Mutating a nanobody against a RelE/ParE family toxin

The target is a type II toxin-antitoxin system RelE/ParE family toxin from a Deltaproteobacteria bacterium.

Target sequence, possibly a single domain: MRRYVLGPHFVRDFRALEALMSPADMETFDALLAAIVRDPESPQRVPSFYDPIRPSWLRRADPFLVHYAFNAERDEVAFLNLFRRR

Starting nanobody, numbered sequentially like the target: DVQLVESGGGLVNPGGSLRLSCAASGRTNSIFATGWFRQAPGKEREFVVAISYSGRTKDAVSLEGRFTISRDNAKNTVYLQINSLRPEDTAVYYCASSTDITVRIRTRPEDYDYWGQGTLVTVSS

Backbone model:
């Protein structure tokens, strides 16, 4: 299994959203994180323009948008932020 | 890098209830699932119930919903509530954690990376 780290901002974002998650949201959330770890270079990812020097990516499964980085040398995913859209 | 310690086992009467605790320490932010297993004498370790990072739960159908998992994130602790205890529930109960978020169903012992030492539950007849 590829290594991953849940970053401190990601954890904080999740805790703020946790009480609002339905069982379907929980299933979607788990599946999205698993998909990112399975294939961090998926063509479904889009570049984040937040930091032009340190590349990072966005991946969506409504209502969630996940911001992450992938270090190919270490083969490691870092989860950076979590957003929920309405 | 994750340590798990179970507590709360003991001797109980049939029909009673018991709550087991699993306290996690170390690199707890890498845990994606926590599960409970049990092992009766002469038997293999069997799956009881698990909870994912997001709060999804999966329980063993054969246990008929008598086993409920819950979580207190502030304490890094997962609980197993056992109701309507029967003599066949006598076993050592183990807490386990997994860091592999790609496994959809975590009902096998090999799906878990870290294990506690177990707590004994004895149900008298």
């Amino acid at each position: 299994m590829r290594r991953y780290v849940l970053g401190p901002h990601f954890v904080r974002d999740f805790r703020a959203l946790e009480a609002l998650m339905s069982p379907a949201d929980m299933e979607t959330f788990d599946a999205l994180l698993a998909a990112i770890v399975r294939d961090p270079e998926s063509p479904q990812r889009v570049p984040s323009f937040y930091d032009p020097i340190r590349p990072s990516w966005l991946r969506r499964a409504d209502p969630f948008l996940v911001h992450y980085a992938f270090n190919a040398e270490r083969d490691e995913v870092a989860f950076l932020n979590l957003f929920r859209r309405r | 890098d994750v340590q798990l310690v179970e507590s709360g086992g003991g001797l109980v009467n049939p029909g009673g209830s018991l709550r087991l605790s699993c306290a996690a320490s170390g690199r707890t932010n890498s845990i994606f699932a926590t599960g409970w297993f049990r092992q009766a004498p002469g038997k293999e370790r069997e799956f009881v119930v698990a909870i994912s990072y997001s709060g999804r739960t999966k329980d063993a159908v054969s246990l008929e919903g008598r086993f409920t998992i819950s979580r207190d994130n502030a304490k890094n602790t997962v609980y197993l509530q056992i109701n309507s205890l029967r003599p066949e529930d006598t076993a050592v109960y183990y807490c386990a954690s997994s860091t592999d978020i790609t496994v959809r169903i975590r009902t096998r012992p090999e799906d878990y990376d870290y294990w506690g030492q177990g707590t004994l539950v004895t149900v008298s007849s």

All structures and binding effects described here are predictions, not measurements.

Variant 1. With the starting design as the baseline, phenylalanine in place of the binder's Ile101 was predicted to lower affinity. From CDR3, the isoleucine had nestled against the target's Tyr4, Leu33, Ala34, Val37 and Phe79. A rigid ring may fit that hydrophobic patch poorly, though the variant gave no reliable pose to confirm it.

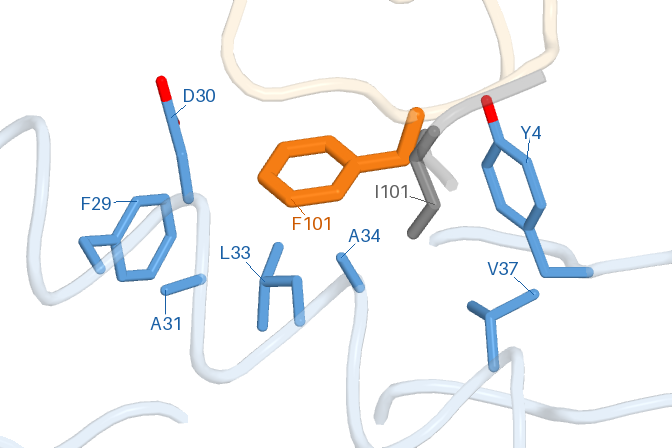
Phenylalanine (orange) in place of Ile101 (gray), with target residues including Tyr4, Leu33 and Val37 in blue. In every panel, a dashed line is a polar contact in that particular model; the text counts only contacts that most of the models share.

Variant 2. Given asparagine in place of Tyr53, in CDR2, the binder was modelled to bind less readily. The tyrosine had rested on the target's Leu6, Phe14 and Phe29. The new binding mode was uncertain, but a short polar amide would probably cover these greasy side chains poorly.

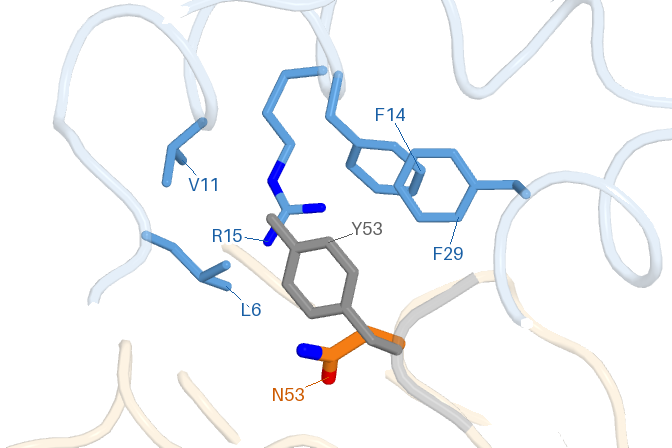
Asparagine in place of Tyr53, laid onto the earlier pose, near the target's Leu6, Phe14 and Phe29.

Variant 3. With phenylalanine in place of Tyr53, the binder was expected to bind far more tightly. The ring still met the target's Leu6, Phe14 and Phe29, so shedding the hydroxyl probably made it a better match for nonpolar surroundings. Elsewhere, the binder's Asn29, Asn73 and Val103 gained contacts, its Phe32 left the target's Leu33, and its Arg71 drew away from the like charge of the target's Arg15. This variant became the baseline.

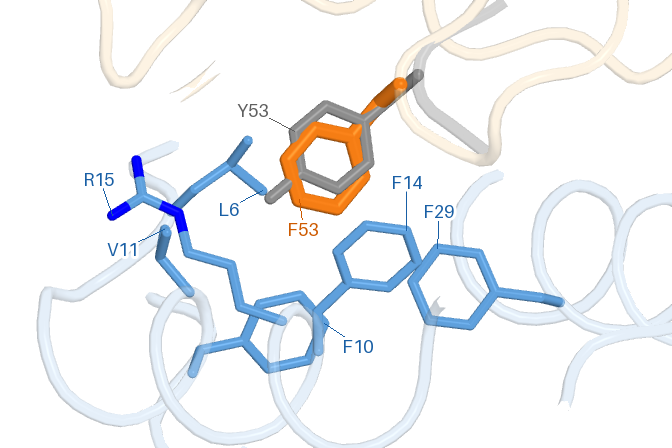
Phenylalanine in place of Tyr53, among the target's Leu6, Val11, Phe14 and Phe29.

Variant 4. Against the new baseline, phenylalanine in place of Ile101 sharply lowered predicted affinity. The ring kept the target's Tyr4, Leu33 and Ala34 but exchanged Phe79 for Val37. The binder's Asn73 lost its backbone hydrogen bond to the target's Arg15, and Arg71 again approached that positive charge. Accommodating the ring may have unsettled the wider interface.

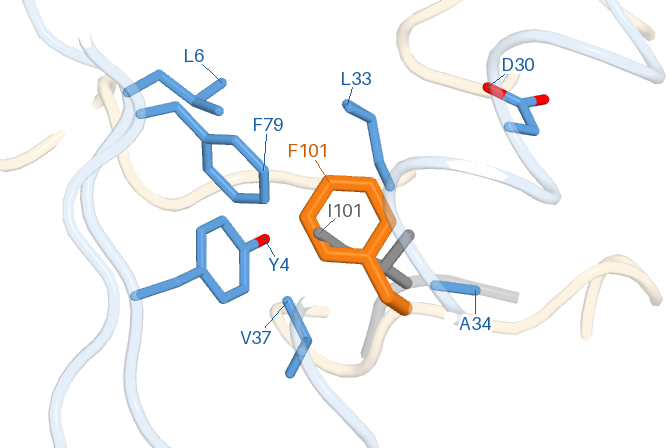
Phenylalanine in place of Ile101, beside the target's Tyr4, Leu33, Val37 and Phe79.

Variant 5. Carrying serine in place of Asn29, in CDR1, the binder was predicted to bind much less readily. Asparagine had leaned on the target's Val5 and made a backbone-to-backbone hydrogen bond with Leu6, whereas serine only grazed Leu6. The binder's neighboring Ser30 also lost a hydrogen bond to the backbone of the target's Tyr4. Asparagine seems to help hold the loop against this strand.

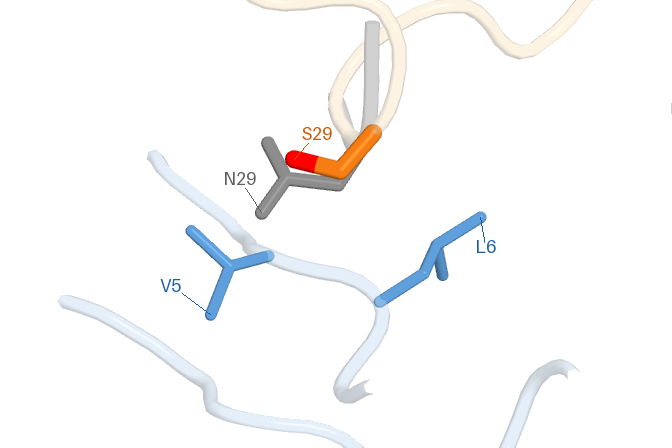
Serine in place of Asn29, next to the target's Val5 and Leu6.

Variant 6. With leucine in place of Val103, in CDR3, binding was expected to be far weaker. Valine had sat against the target's Glu27 and Ala31. Leucine instead met Phe14, Met26, Phe29 and Asp30, on the surface that CDR2 had occupied, while the binder's Arg27 came near the like-charged Arg3 of the target. The longer side chain may not have fitted the original arrangement.

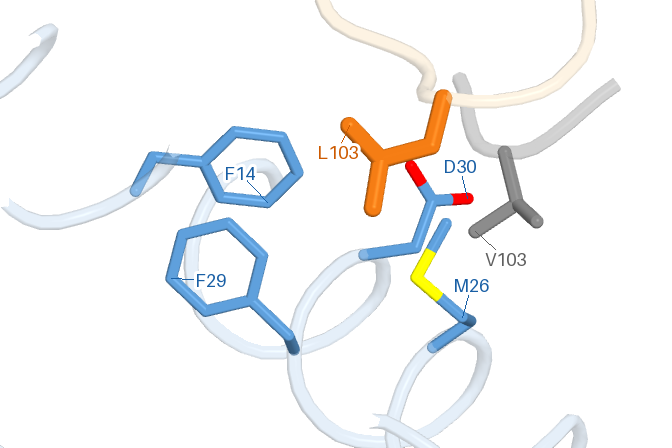
Leucine in place of Val103, with the old binder laid onto the new pose, near the target's Phe14, Met26, Phe29 and Asp30.

Variant 7. Relative to the baseline, serine in place of Arg56, in CDR2, greatly reduced computed affinity. Arginine had stretched across the target's Met26, Glu27 and Asp30, forming a salt bridge with Asp30. Serine still touched Met26 and hydrogen-bonded to Glu27, but the salt bridge was gone. This acidic stretch of helix appears to favor a long, positive partner.

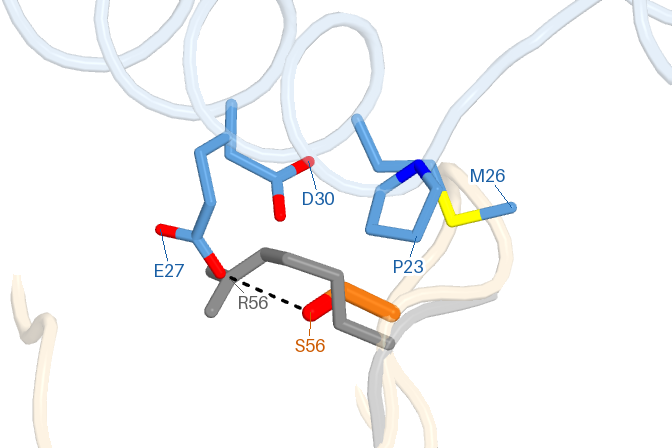
Serine in place of Arg56, facing the target's Met26, Glu27 and Asp30.

Variant 8. Bearing phenylalanine in place of Thr99, in CDR3, the binder was modelled to bind less readily. Both residues hydrogen-bonded to the target's Tyr4 through their backbone, and the ring added no new contact. The contacts therefore leave the drop unexplained.

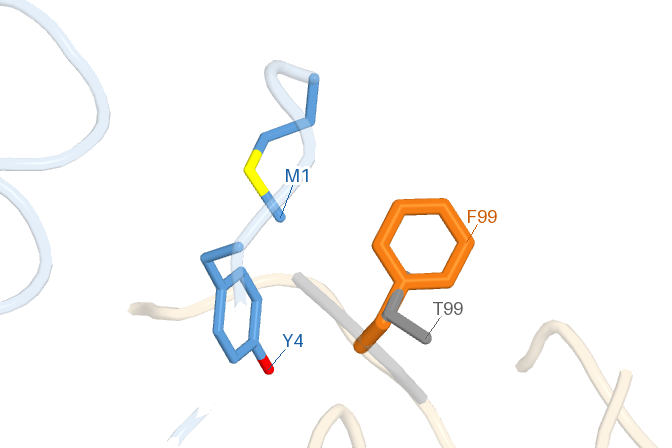
Phenylalanine in place of Thr99, near the target's Met1 and Tyr4.

Variant 9. With glutamine in place of Ile101, the binder was expected to bind much less tightly. Glutamine touched the target's Tyr4 and Val37 but gave up Leu33, Ala34 and Phe79. The pose shifted, parting the binder's Phe53 from the target's Phe29 and its Ser54 from Met26. A polar amide was probably unwelcome on the hydrophobic patch.

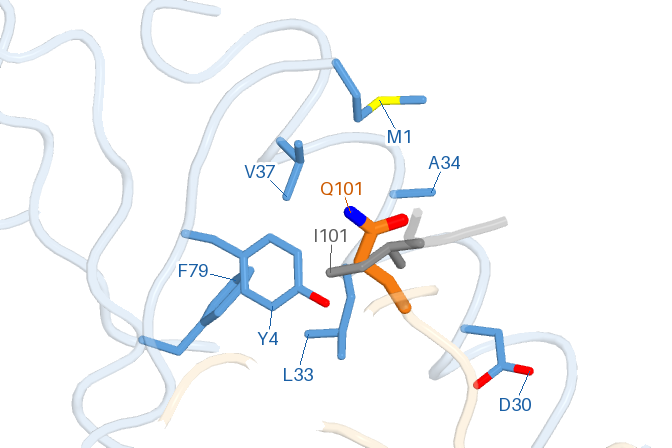
Glutamine in place of Ile101, with the target's Tyr4, Leu33, Ala34 and Val37.

Variant 10. Valine in place of Ile101 kept predicted affinity at about the baseline level. One carbon smaller, it stayed on the target's Tyr4, Leu33 and Ala34 while falling short of Phe79. That contact seemed dispensable as long as a suitable nonpolar side chain covered the rest. The baseline kept its isoleucine.

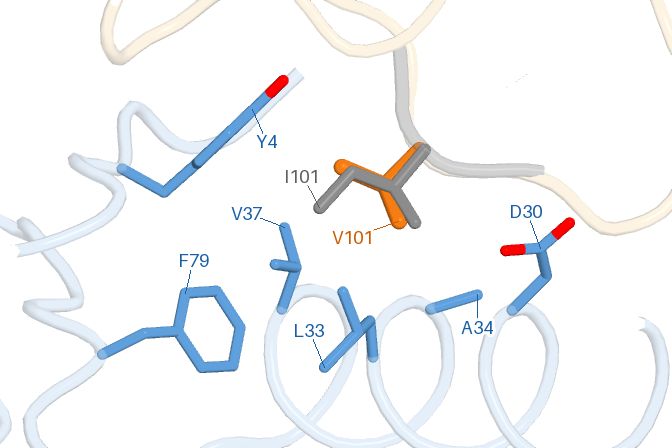
Valine in place of Ile101, beside the target's Tyr4, Leu33, Ala34 and Phe79.

Variant 11. Given proline in place of Ser52, in CDR2, the binder was predicted to bind far less readily. Serine had only brushed the target's Asp30, and proline made no lasting contact. Further along the loop, Ser54 and Arg56 both left the target's Met26, and Arg56 lost its salt bridge to Asp30. Proline's constrained backbone may have bent CDR2 out of shape.

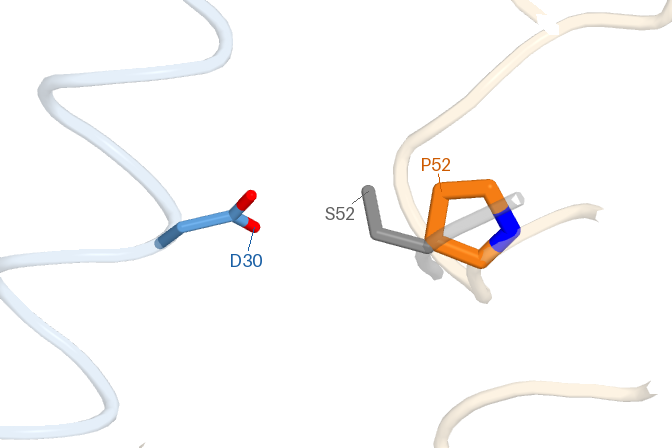
Proline in place of Ser52, near the target's Asp30.

Variant 12. With asparagine in place of Ser54, the expected binding was much weaker. This CDR2 serine had tucked against the target's Met26 and Phe29 while hydrogen-bonding to Asp30. No dependable pose emerged for the variant, so it is only an inference that the larger amide lacked room there.

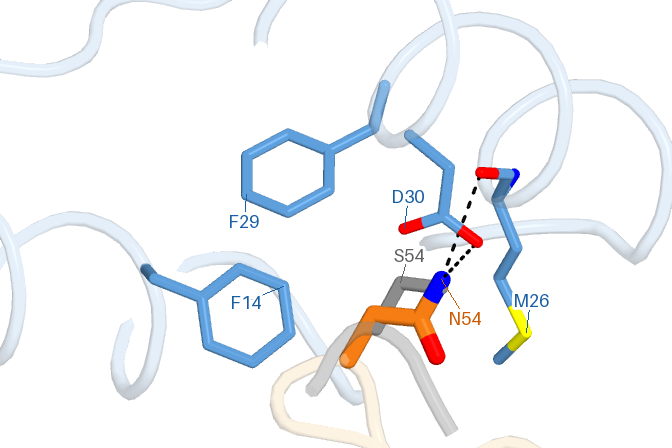
Asparagine in place of Ser54, by the target's Met26, Phe29 and Asp30.

Variant 13. Compared with the baseline, proline in place of Gly55 cut predicted affinity steeply. Glycine had made only glancing contact with the target's Met26, and the variant could not be placed with confidence. Glycine permits backbone angles that other residues resist, and CDR2 may need that freedom between Ser54 and Arg56.

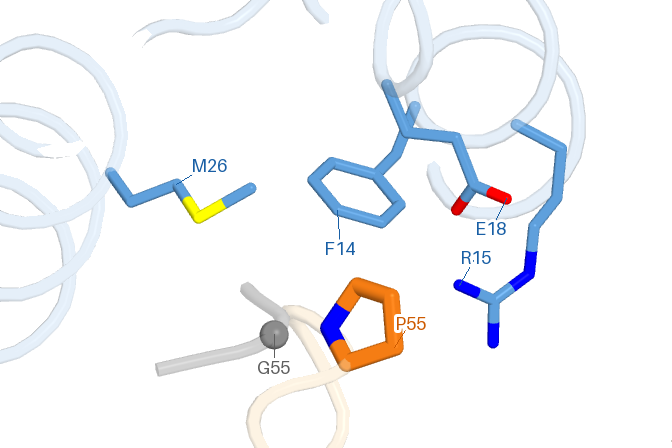
Proline in place of Gly55, near the target's Phe14, Glu18 and Met26.

Variant 14. Carrying methionine in place of Ile101, the binder was modelled to bind about as readily as before. Methionine retained the target's Tyr4, Leu33, Ala34 and Phe79 and added Val37, although the binder's Asn29 and Val103 lost some packing. A flexible nonpolar chain could apparently adapt to the patch without improving on isoleucine, which stayed in the baseline.

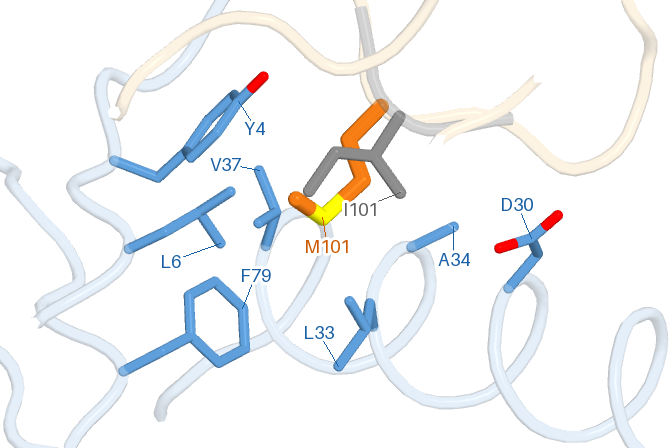
Methionine in place of Ile101, among the target's Tyr4, Leu33, Ala34, Val37 and Phe79.

Variant 15. With tyrosine in place of Phe32, in CDR1, the binder was expected to bind more tightly. Phenylalanine had lain against the target's Asp30 and made a backbone hydrogen bond to Tyr4. Tyrosine gave up that bond but kept the packing, reached Leu33 and hydrogen-bonded to Asp30. A hydroxyl had seemed a liability at position 53, but here it had a carboxylate partner, which probably explains the gain. This variant became the baseline.

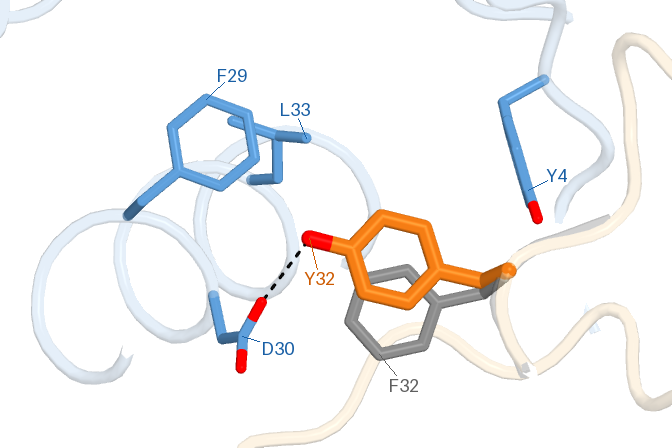
Tyrosine in place of Phe32, beside the target's Tyr4, Asp30 and Leu33.

Variant 16. Against this baseline, alanine in place of Ser52 left computed affinity essentially unchanged. Like serine, alanine just skimmed the target's Asp30. The hydroxyl thus seemed to contribute little, supporting the idea that proline's effect here came through the backbone. Serine was retained.

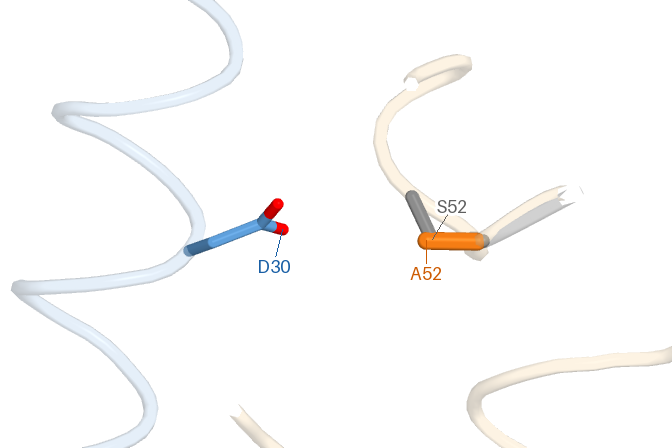
Alanine in place of Ser52, next to the target's Asp30.

Variant 17. Given phenylalanine in place of Ile101, now alongside Tyr32, the binder was predicted to bind much less readily. The ring again traded the target's Phe79 for Val37, and the binder's Tyr32 lost its contact with the target's Leu33. New contacts, including a salt bridge from the binder's Arg27 to the target's Glu76, did not compensate. Since valine had done without Phe79 and methionine had reached Val37 at no clear cost, the ring's rigid bulk was the likelier problem.

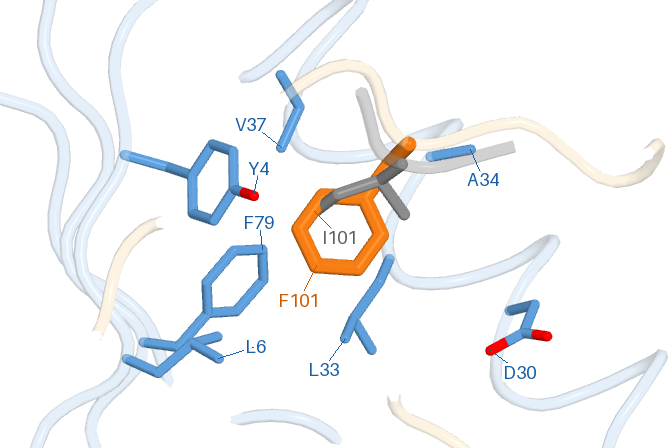
Phenylalanine in place of Ile101, against the target's Tyr4, Leu33, Ala34 and Val37.

Variant 18. With valine in place of Gly55, the binder was expected to bind far less tightly. Glycine's faint contact with the target's Met26 disappeared. The binder's Ser54 also left Met26, its Arg56 left Glu27, and its Arg71 lost a salt bridge to Glu18. Together with the proline result, this suggested that the loop's shape depends on glycine.

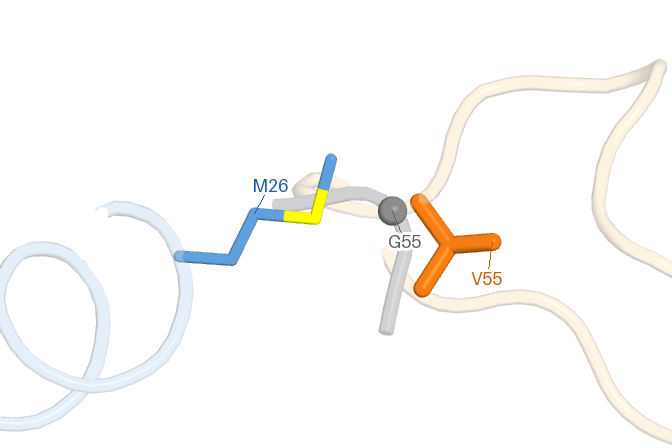
Valine in place of Gly55, near the target's Met26.

Variant 19. On the baseline containing Tyr32, leucine in place of Val103 lowered predicted affinity substantially. Valine had touched the target's Glu27, Asp30 and Ala31, while leucine held no consistent contact, and the binder's Ile101 slipped off the target's Phe79. Leucine had ended up somewhere different in variant 6, but both results pointed to a site better suited to the compact valine.

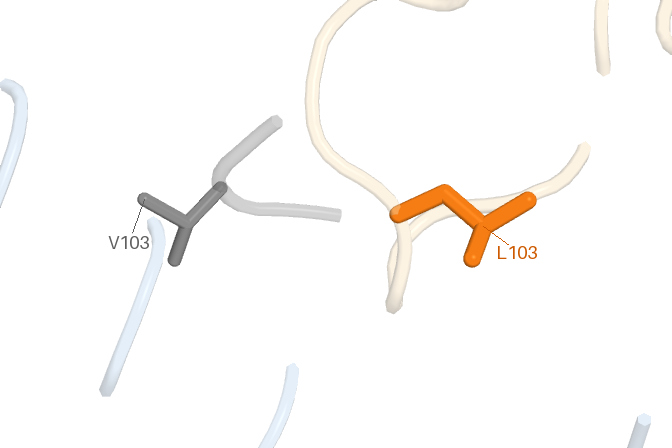
Leucine in place of Val103, with the old binder laid onto the new pose and no target residue close enough to draw.

The best design overall was variant 15, with phenylalanine in place of Tyr53 and tyrosine in place of Phe32. It had a confidently modelled interface and was predicted to bind far more tightly than the starting nanobody.

Final sequence: DVQLVESGGGLVNPGGSLRLSCAASGRTNSIYATGWFRQAPGKEREFVVAISFSGRTKDAVSLEGRFTISRDNAKNTVYLQINSLRPEDTAVYYCASSTDITVRIRTRPEDYDYWGQGTLVTVSS

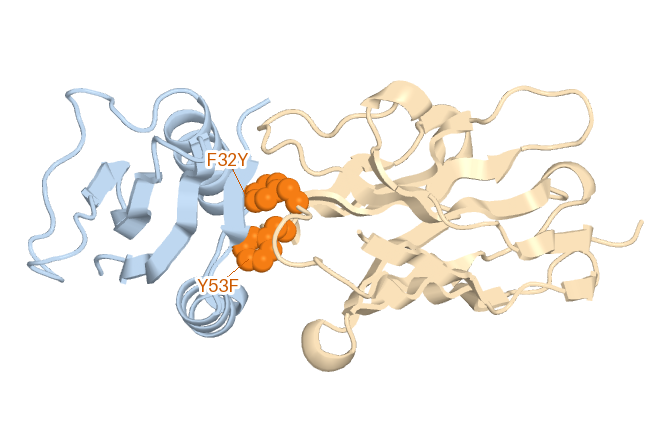
The final complex, with the target in pale blue, the binder in pale orange and the mutated side chains, Tyr32 and Phe53, as orange spheres.

For this target, the predictions favor nonpolar side chains on two hydrophobic patches. The one formed by the target's Leu6, Val11, Phe14 and Phe29 prefers phenylalanine at binder position 53 to either tyrosine or asparagine. The one formed by its Tyr4, Leu33, Ala34 and Phe79 prefers a nonaromatic hydrophobic residue at position 101, where isoleucine, valine and methionine performed similarly.

The target's Asp30 is the polar hub of the modelled interface, with hydrogen bonds from the binder's Tyr32 and Ser54 and a salt bridge from Arg56. The binder's Asn29, Ser30 and Thr99 hydrogen-bond to the target's strand from Tyr4 to Leu6, while the framework residues Arg71 and Asn73 engage the target's Glu18 and Arg15, respectively. Around these anchors, the predictions favor small binder residues: serine or alanine at 52, glycine at 55 and valine at 103.

The binder mutations they disfavor are proline at 52 or 55, extra bulk at 54, 55, 99 or 103, phenylalanine or glutamine at 101, and trimming Asn29 or Arg56 to serine.